The target was the tail assembly chaperone from Zierdtviridae.

Target sequence: MATSFADLVKRSEKRSGTKEPYVLKLGADEPDIVIPKPDAIQAMQSEKASSMMEQLQVLCGSEFPRILDLLKGKDIRVAQDLVTDMWKHWDSDAHEVPGGKAD

Starting minibinder sequence: SAQEGIDRVIFKFVAFFFETLPRVQEVGKRDPEASIAWQNSSNAAIRLFDAWIAVGEAGHMSPEAAAEIKRADKNLDEAMERVREILAQN

The two are predicted to dock like this:
């Protein structure tokens, strides 16, 4: 009996970690910055990006200017930490050892 | 300093982005050149960010880095102006 495409999609979604947006709390006086989980094209573009600023722009989309505004006056390496934290948020099953089981 | 350079790019591009975003989204529905020009501006900003970040990592401003920053800054200004031109035509 063949596996339905719907079943395959459901299993894939179950393994992809959280689907919740990445939320930056800015305090009582400003609305949160809400960044949706990237789609497959954004994820590929982020992995292809040549710099952390390009990765940040791809992932943040329309919220990129608000993110840049937060980085003003901060050590720019915070941008790298932010990108890392966003992927950690969406890749909760990243505990898998890449390539280790398939060698 | 490199941090001051990065902060100036942030200020410039953020102001530009908020100034133009609603119209770029509206015009882009019927003129894809608006969306392309916007992406060119974003890419130009990233190149300028990268140029300043490289200065910060090096800890000094070589003549080559200064020239790259000047070129990247001009490219960003031109790209942002192109967006404004498209919006003025629509």
């Amino acid at each position: 009996m063949a596996t339905s495409f719907a079943d395959l999609v459901k299993r894939s979604e179950k393994r992809s970690g959280t689907k919740e947006p990445y939320v930056l709390k800015l305090g009582a006086d400003e609305p949160d910055i809400v960044i949706p989980k990237p789609d497959a094209i954004q994820a590929m573009q982020s992995e292809k990006a040549s710099s952390m600023m390009e990765q940040l722009q791809v992932l943040c989309g329309s919220e990129f200017p608000r993110i840049l505004d937060l980085l003003k006056g901060k050590d720019i390496r915070v941008a790298q930490d932010l990108v890392t934290d966003m992927w950690k948020h969406w890749d909760s099953d990243a505990h898998e050892v890449p390539g280790g089981k398939a060698d | 300093s490199a941090q001051e350079g990065i902060d100036r790019v942030i200020f410039k591009f953020v102001a530009f982005f908020f100034e133009t975003l609603p119209r770029v989204q509206e015009v882009g529905k019927r003129d894809p050149e608006a969306s392309i020009a916007w992406q060119n501006s974003s890419n130009a900003a990233i190149r300028l960010f990268d140029a300043w970040i490289a200065v910060g990592e090096a800890g000094h401003m070589s003549p080559e880095a200064a020239a790259e920053i000047k070129r990247a800054d001009k490219n960003l200004d031109e790209a942002m102006e192109r967006v404004r031109e498209i919006l003025a035509q629509n």

However plausible, the structures and binding effects described here are computed predictions, not measurements.

## Trial 1: p.Asp50Tyr

For the p.Asp50Tyr variant, predicted affinity declined relative to the starting design, the first incumbent. Asp50, on the binder's second helix, had formed a hydrogen bond with target Ser51. With tyrosine there, the binder could not be placed reliably on the target. A large ring may have been a poor substitute for a short carboxylate suited to accepting that bond.

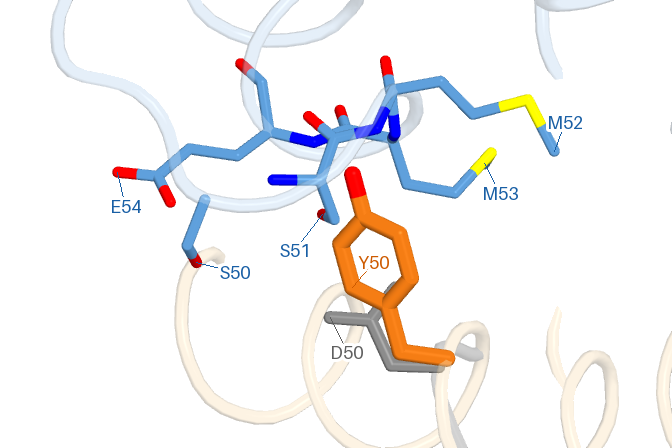
The p.Asp50Tyr variant laid onto the incumbent's pose, with the old side chain in gray, the new one in orange, and target Ser50 through Glu54 in blue. Here and below, any dashes link polar atoms that lie close in one sampled model; the text counts only contacts that most of the models share.

## Trial 2: p.Ser42Leu

The binder with p.Ser42Leu was a weaker predicted hit than the incumbent. Ser42, also on the binder's second helix, had been hydrogen-bonded to target Gln57, whereas the variant gave no dependable model of the complex. Leucine has no hydroxyl and needs more room, so it probably replaced a polar pairing with unwelcome bulk.

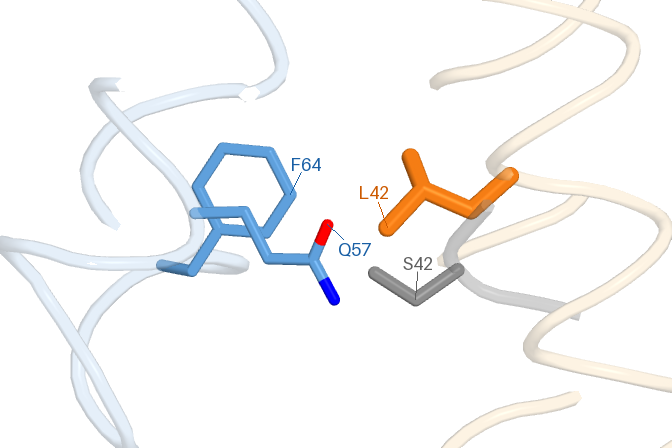
Binder mutation p.Ser42Leu beside target Gln57 and Phe64.

## Trial 3: p.Ile10Leu

Modelled binding strength for the p.Ile10Leu variant seemed lower than for the incumbent. Ile10, on the binder's first helix, had nestled against target Leu68, Leu71 and Lys72. The variant's binding geometry was uncertain. Since leucine and isoleucine have the same size and similar hydrophobicity, the result suggested that the position of the side chain's branch mattered.

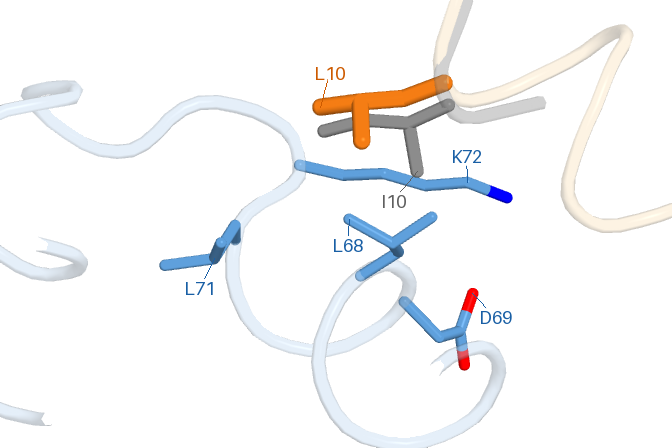
Binder mutation p.Ile10Leu with target Leu68, Asp69, Leu71 and Lys72.

## Trial 4: p.Ile10Met

Computed against the incumbent, p.Ile10Met was negative for binding. No trustworthy arrangement emerged to show whether methionine could take over the isoleucine's contacts with target Leu68, Leu71 and Lys72. Methionine is nonpolar but unbranched and flexible. Together with the leucine result, this implied that the patch preferred the compact, beta-branched shape of isoleucine.

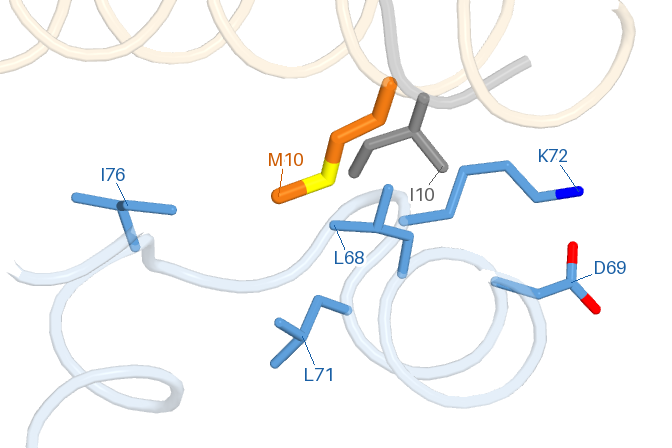
Binder mutation p.Ile10Met near target Leu68, Leu71, Lys72 and Ile76.

## Trial 5: p.Gln3Arg

It seemed that p.Gln3Arg, when placed in the incumbent, was unfavorable to predicted binding. Gln3, near the start of the binder's first helix, had made a hydrogen bond to the backbone of target Lys74. The arginine variant had no well-defined placement. Arginine can also donate hydrogen bonds, but its longer reach and positive charge may have suited this lysine-bearing loop less well than a neutral amide.

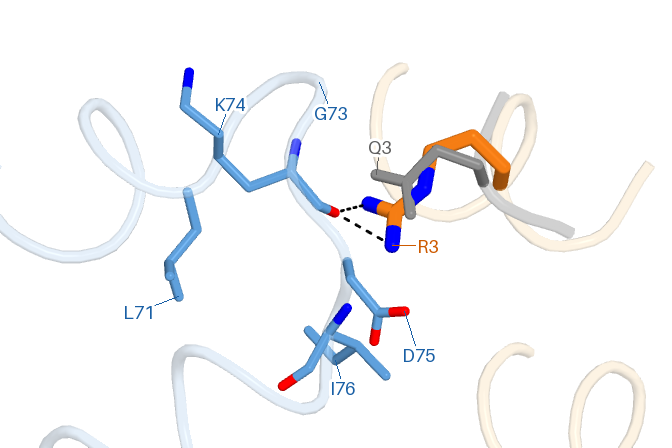
Binder mutation p.Gln3Arg beside target Gly73, Lys74, Asp75 and Ile76.

## Trial 6: p.Gln3Phe

For the p.Gln3Phe variant, expected affinity fell below the incumbent's. A phenyl ring cannot reproduce the glutamine's hydrogen bond to the backbone of target Lys74, and the model was too uncertain to reveal any compensating contact. Both substitutions at binder position 3 were consistent with a need for a polar group of the proper length.

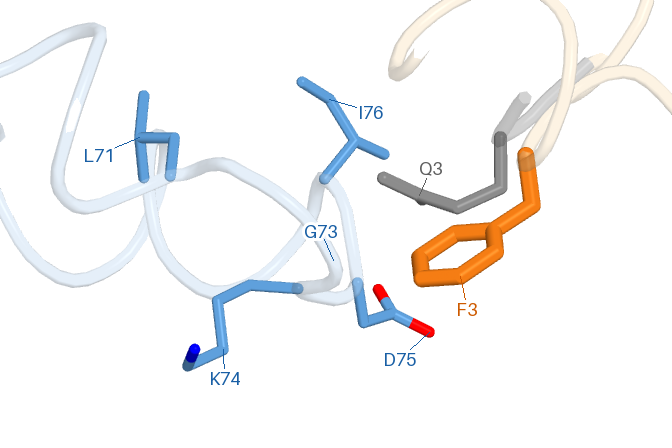
Binder mutation p.Gln3Phe with target Leu71 and Gly73 through Ile76.

## Trial 7: p.Asp7Lys

The binder carrying p.Asp7Lys was predicted to be a weaker hit than the incumbent. Asp7, on the binder's first helix, had rested against target Lys72 and hydrogen-bonded to the backbone of target Gly73. How the variant would sit remained unresolved. The mutation removed a hydrogen-bond acceptor and brought a positive charge toward a target lysine, either of which could have contributed.

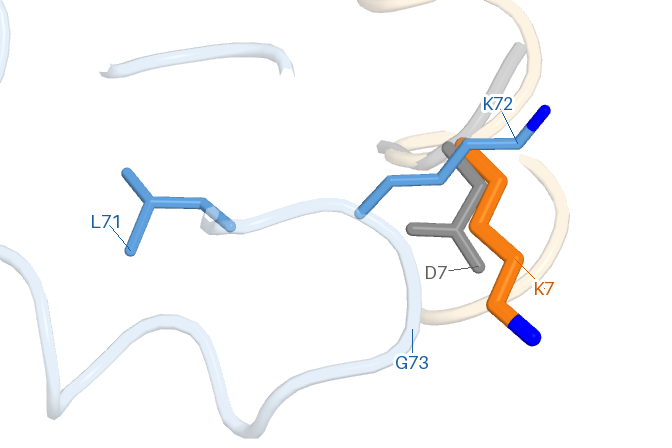
The p.Asp7Lys variant laid onto the incumbent's pose, beside target Leu71, Lys72 and Gly73.

## Trial 8: p.Phe49Trp

The computed effect of p.Phe49Trp on binding was negative relative to the incumbent. Phe49, on the binder's second helix, had lain against the nonpolar side chains of target Met53 and Leu68. Tryptophan preserved the aromatic character but yielded no credible docking. Its larger ring system may have exceeded the space available.

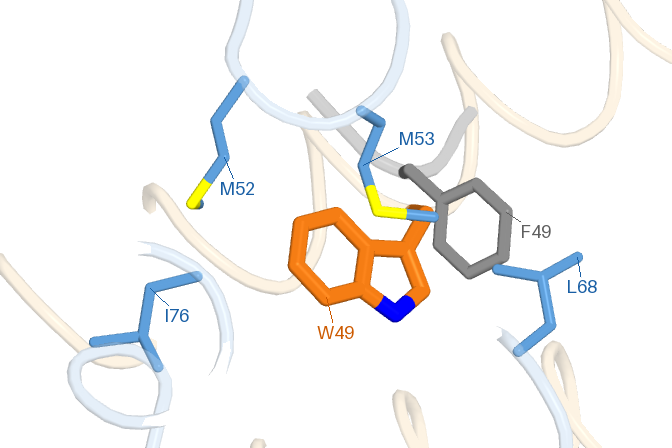
Binder mutation p.Phe49Trp among target Met52, Met53, Leu68 and Ile76.

## Trial 9: p.Asp7Pro

Placed in the incumbent, p.Asp7Pro appeared unfavorable to modelled binding. The aspartate's contacts with target Lys72 and Gly73 gave way to a complex too uncertain to interpret. Like lysine, proline offers no side-chain acceptor for the target's backbone. It also lacks an amide hydrogen and might additionally have disturbed the binder's first helix.

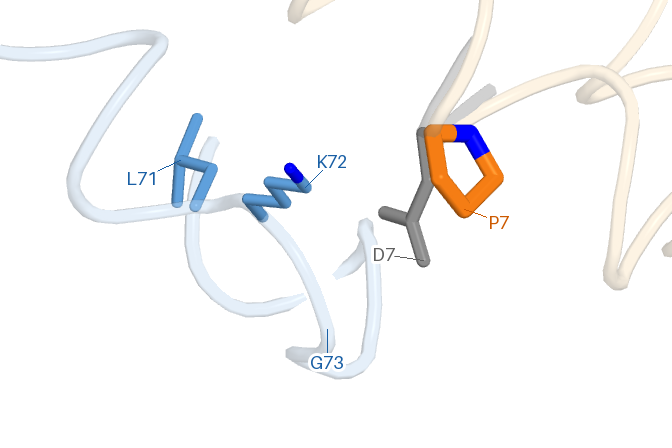
The p.Asp7Pro variant superimposed on the incumbent's pose, with target Leu71, Lys72 and Gly73.

## Trial 10: p.Asp7Trp

For the p.Asp7Trp variant, predicted affinity dropped from that of the incumbent. An indole could in principle lie along target Lys72, as the aspartate had, but no reliable structure supported this. The results for lysine, proline and tryptophan pointed to a shared cause, the loss of a small acidic group able to bond with the backbone of target Gly73.

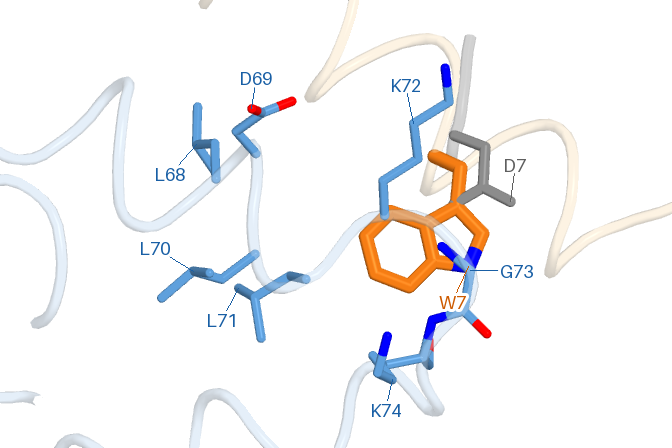
Binder mutation p.Asp7Trp alongside target Leu68 through Lys74.

## Trial 11: p.Phe49Tyr

The binder with p.Phe49Tyr was modelled as a weaker hit than the incumbent. The mutation added only a hydroxyl to the ring that had contacted target Met53 and Leu68, yet the binder's position became uncertain. That hydroxyl may have crowded the site, or been costly to bury without a hydrogen-bonding partner.

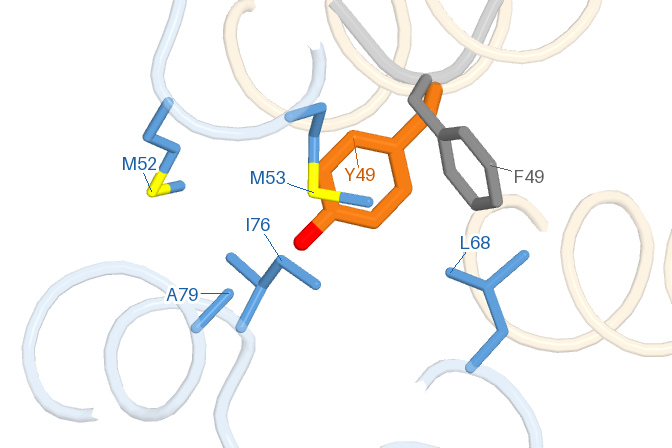
The p.Phe49Tyr variant laid onto the incumbent's pose, with target Met52, Met53, Leu68, Ile76 and Ala79.

## Trial 12: p.Phe49Gln

In the computed comparison with the incumbent, p.Phe49Gln came out negative for binding. A flexible polar amide replaced the ring that had met target Met53 and Leu68, and its own contacts could not be established. With tryptophan and tyrosine also disfavored, the site appeared to select for both the size and the nonpolar surface of phenylalanine. The starting design remained the incumbent.

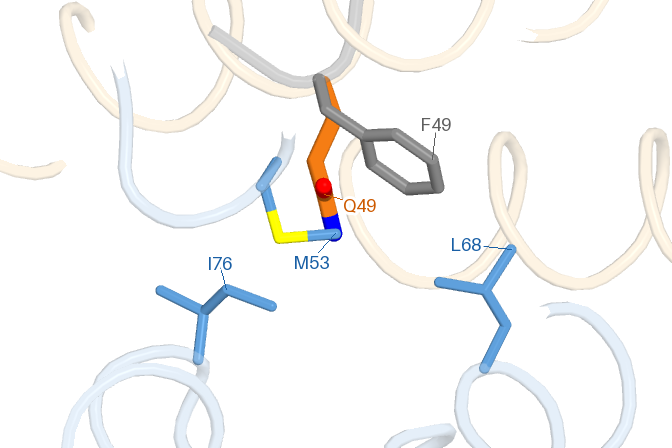
The p.Phe49Gln variant overlaid on the incumbent's pose, with target Met53, Leu68 and Ile76.

## Trial 13: p.Phe11Asp

Predicted binding strength for the p.Phe11Asp variant was far higher than for the incumbent. Phe11, on the binder's first helix, had only grazed target Lys72. Aspartate settled against that lysine and formed a salt bridge with it. The large gain plausibly came from exchanging an underused hydrophobic ring for a complementary charge, one helical turn from binder Asp7. This variant became the incumbent.

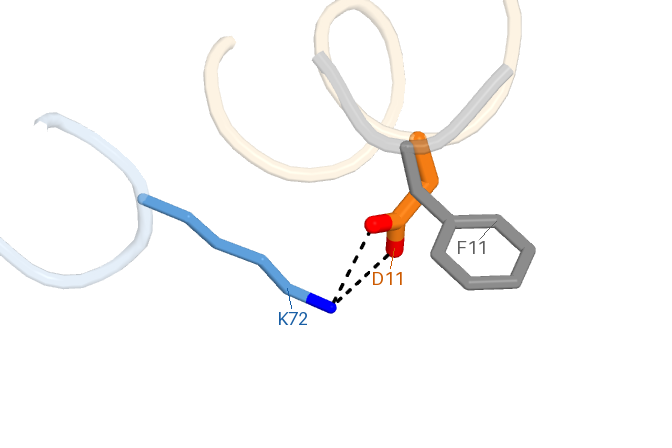
Binder mutation p.Phe11Asp beside target Lys72.

## Trial 14: p.Trp38Tyr

Computed against the new incumbent, p.Trp38Tyr was positive for binding. Trp38, on the binder's second helix, had made no persistent contact with the target, and tyrosine merely brushed target Pro65.

More changed elsewhere. Binder Val14 gained contact with target Asp69, and target Gln57 acquired a backbone hydrogen bond with binder Ser42 and a hydrogen bond with binder Asn43. Binder Phe13, meanwhile, lost contact with target Phe64. The benefit was therefore probably indirect, with the smaller ring perhaps letting the helices settle differently against the target. The mutation was carried forward with p.Phe11Asp.

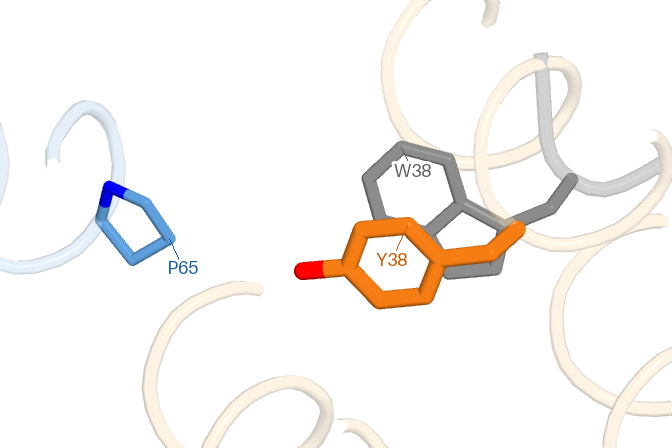
Binder mutation p.Trp38Tyr near target Pro65.

## Trial 15: p.Ile53Met

It seemed that p.Ile53Met, when introduced into the incumbent, was strongly unfavorable to predicted binding. Ile53, on the binder's second helix, had touched both Met53 and Ile76 of the target, but the new methionine kept only the Ile76 contact. The recently gained interactions also disappeared, namely those of binder Val14 with target Asp69 and of binder Ser42 (its backbone bond) and Asn43 with target Gln57. Such distant losses suggested that the branched isoleucine helped to seat the binder as a whole. It was retained.

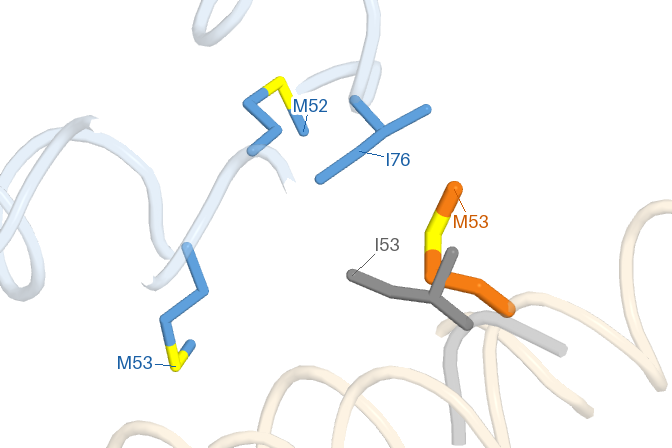
Binder mutation p.Ile53Met with the target's Met52, Met53 and Ile76.

## Trial 16: p.Ile46Val

For the p.Ile46Val variant, predicted affinity improved over the incumbent's. At this position on the binder's second helix, valine met target Met53, Glu54, Gln57 and Phe64, just as isoleucine had. Elsewhere, binder Phe17 gained contact with target Arg66. The unchanged local partners did not explain the improvement, although removing a carbon while keeping the beta branch may have eased a tight fit. The mutation joined the incumbent.

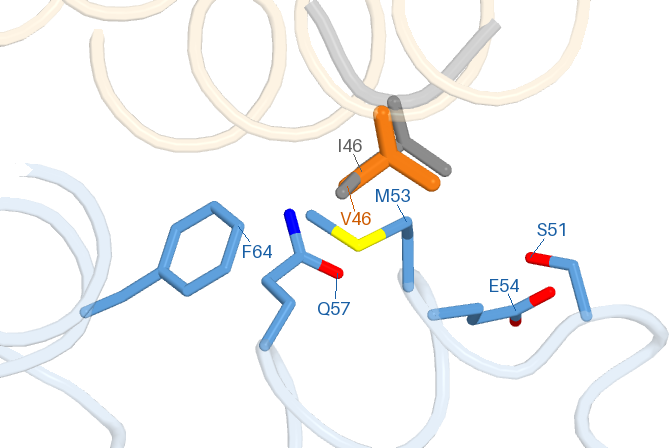
Binder mutation p.Ile46Val among target Ser51, Met53, Glu54, Gln57 and Phe64.

## Trial 17: p.Asp11Trp

The binder with p.Asp11Trp was a weaker predicted hit than the incumbent. Tryptophan still lay against target Lys72, but the salt bridge was gone, and binder Asp7 no longer rested on that lysine. Both aromatic residues examined at position 11 thus fared worse than aspartate, supporting the inference that charge pairing mattered more here than surface contact. The incumbent kept Asp11.

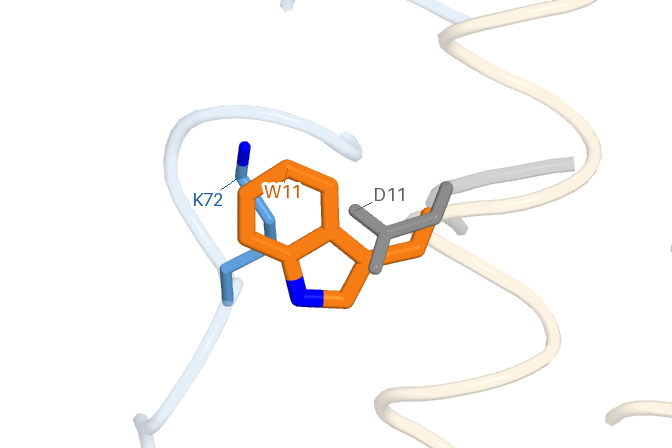
Binder mutation p.Asp11Trp beside target Lys72.

## Trial 18: p.Phe17Ser

Modelled binding strength for the p.Phe17Ser variant seemed higher than for the incumbent. Phe17, on the binder's first helix, had contacted target Pro65 and Arg66, while serine reached only Pro65. Nearby, binder Phe13 exchanged its contact with target Pro65 for contacts with target Phe64 and Leu68, and binder Val14 also engaged Leu68. Removing the bulky ring may have allowed these neighbors to fit the hydrophobic patch better, outweighing the lost contact. The mutation was carried forward.

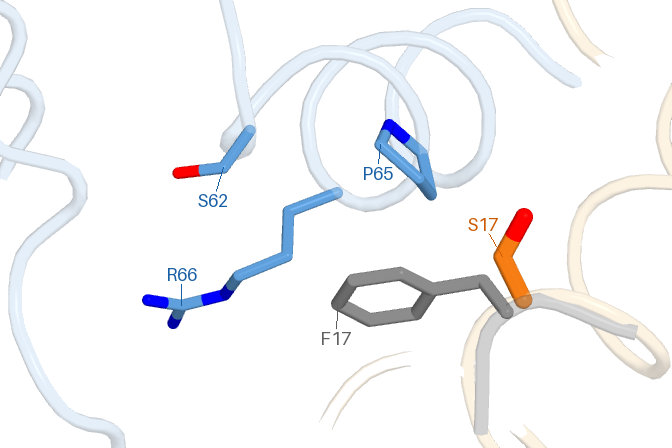
Binder mutation p.Phe17Ser with target Ser62, Pro65 and Arg66.

## Trial 19: p.Asp50Arg

Set against the incumbent, p.Asp50Arg had a negative computed effect on binding. The binder's aspartate had hydrogen-bonded to target Ser51. Arginine only leaned against that serine and bonded instead to target Ser50, while binder Ile53 gained contact with target Met52. The new interactions evidently did not compensate. As with tyrosine at this position, a larger side chain without the negative charge appeared to suit the Ser51 loop less well, and the incumbent stood.

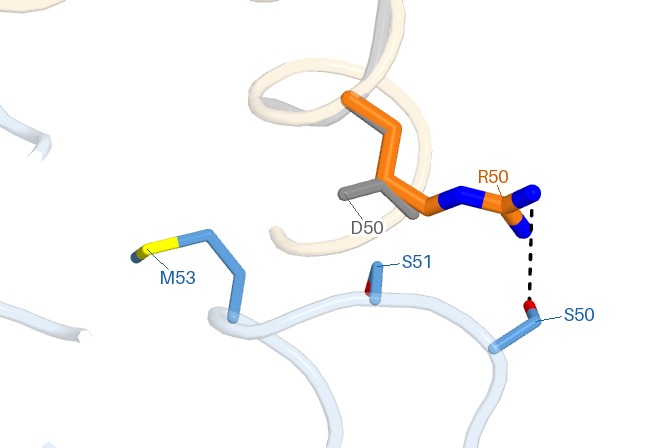
Binder mutation p.Asp50Arg beside the target's Ser50, Ser51 and Met53.

## The best design and the target's preferences

The best design was the variant from trial 18, which combined p.Phe11Asp, p.Phe17Ser, p.Trp38Tyr and p.Ile46Val. It was predicted to bind far better than the starting design, and its interface was modelled with confidence.

Final minibinder sequence: SAQEGIDRVIDKFVAFSFETLPRVQEVGKRDPEASIAYQNSSNAAVRLFDAWIAVGEAGHMSPEAAAEIKRADKNLDEAMERVREILAQN

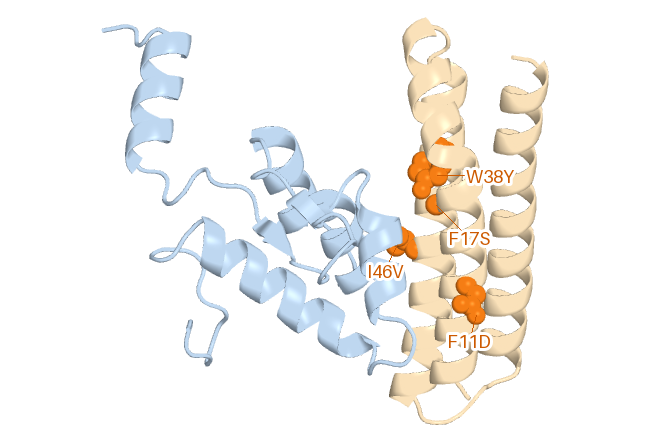
The whole final complex, with the target in pale blue, the binder in pale orange, and the side chains that differ from the starting design as orange spheres.

The predictions favored a hydrophobic center of closely matched shape. Binder Ile10 lay against target Leu68, Leu71 and Lys72, binder Phe49 against target Met53 and Leu68, and binder Ile53 against target Met53 and Ile76. Even conservative replacements at these positions lowered predicted binding, whereas at binder position 46 valine was preferred to isoleucine. Binder Ile6, Phe13, Val14 and Phe18 extended the nonpolar surface, although no alternatives were tried there.

Around that center, the predictions favored polar side chains matched to particular partners. The target loop from Lys72 to Lys74 was best served by a neutral amide at binder position 3 and aspartates at positions 7 and 11, with the salt bridge from Asp11 accompanying the largest predicted gain. On the second helix, binder Ser42 and Asn43 paired with target Gln57, and binder Asp50 with target Ser51. Near target Pro65, smaller residues did better, with serine preferred to phenylalanine at binder position 17 and tyrosine to tryptophan at position 38.

The binder features to avoid, by the same predictions, were positive charge at positions 3, 7 and 50, aromatic rings at those positions and at 11, proline at 7, and leucine at 42. Also disfavored were altered branching at positions 10 and 53 and a larger or more polar side chain at 49. In the models, this target rewarded a snug nonpolar fit bordered by compact hydrogen-bonding groups, with negative charge facing its Lys72.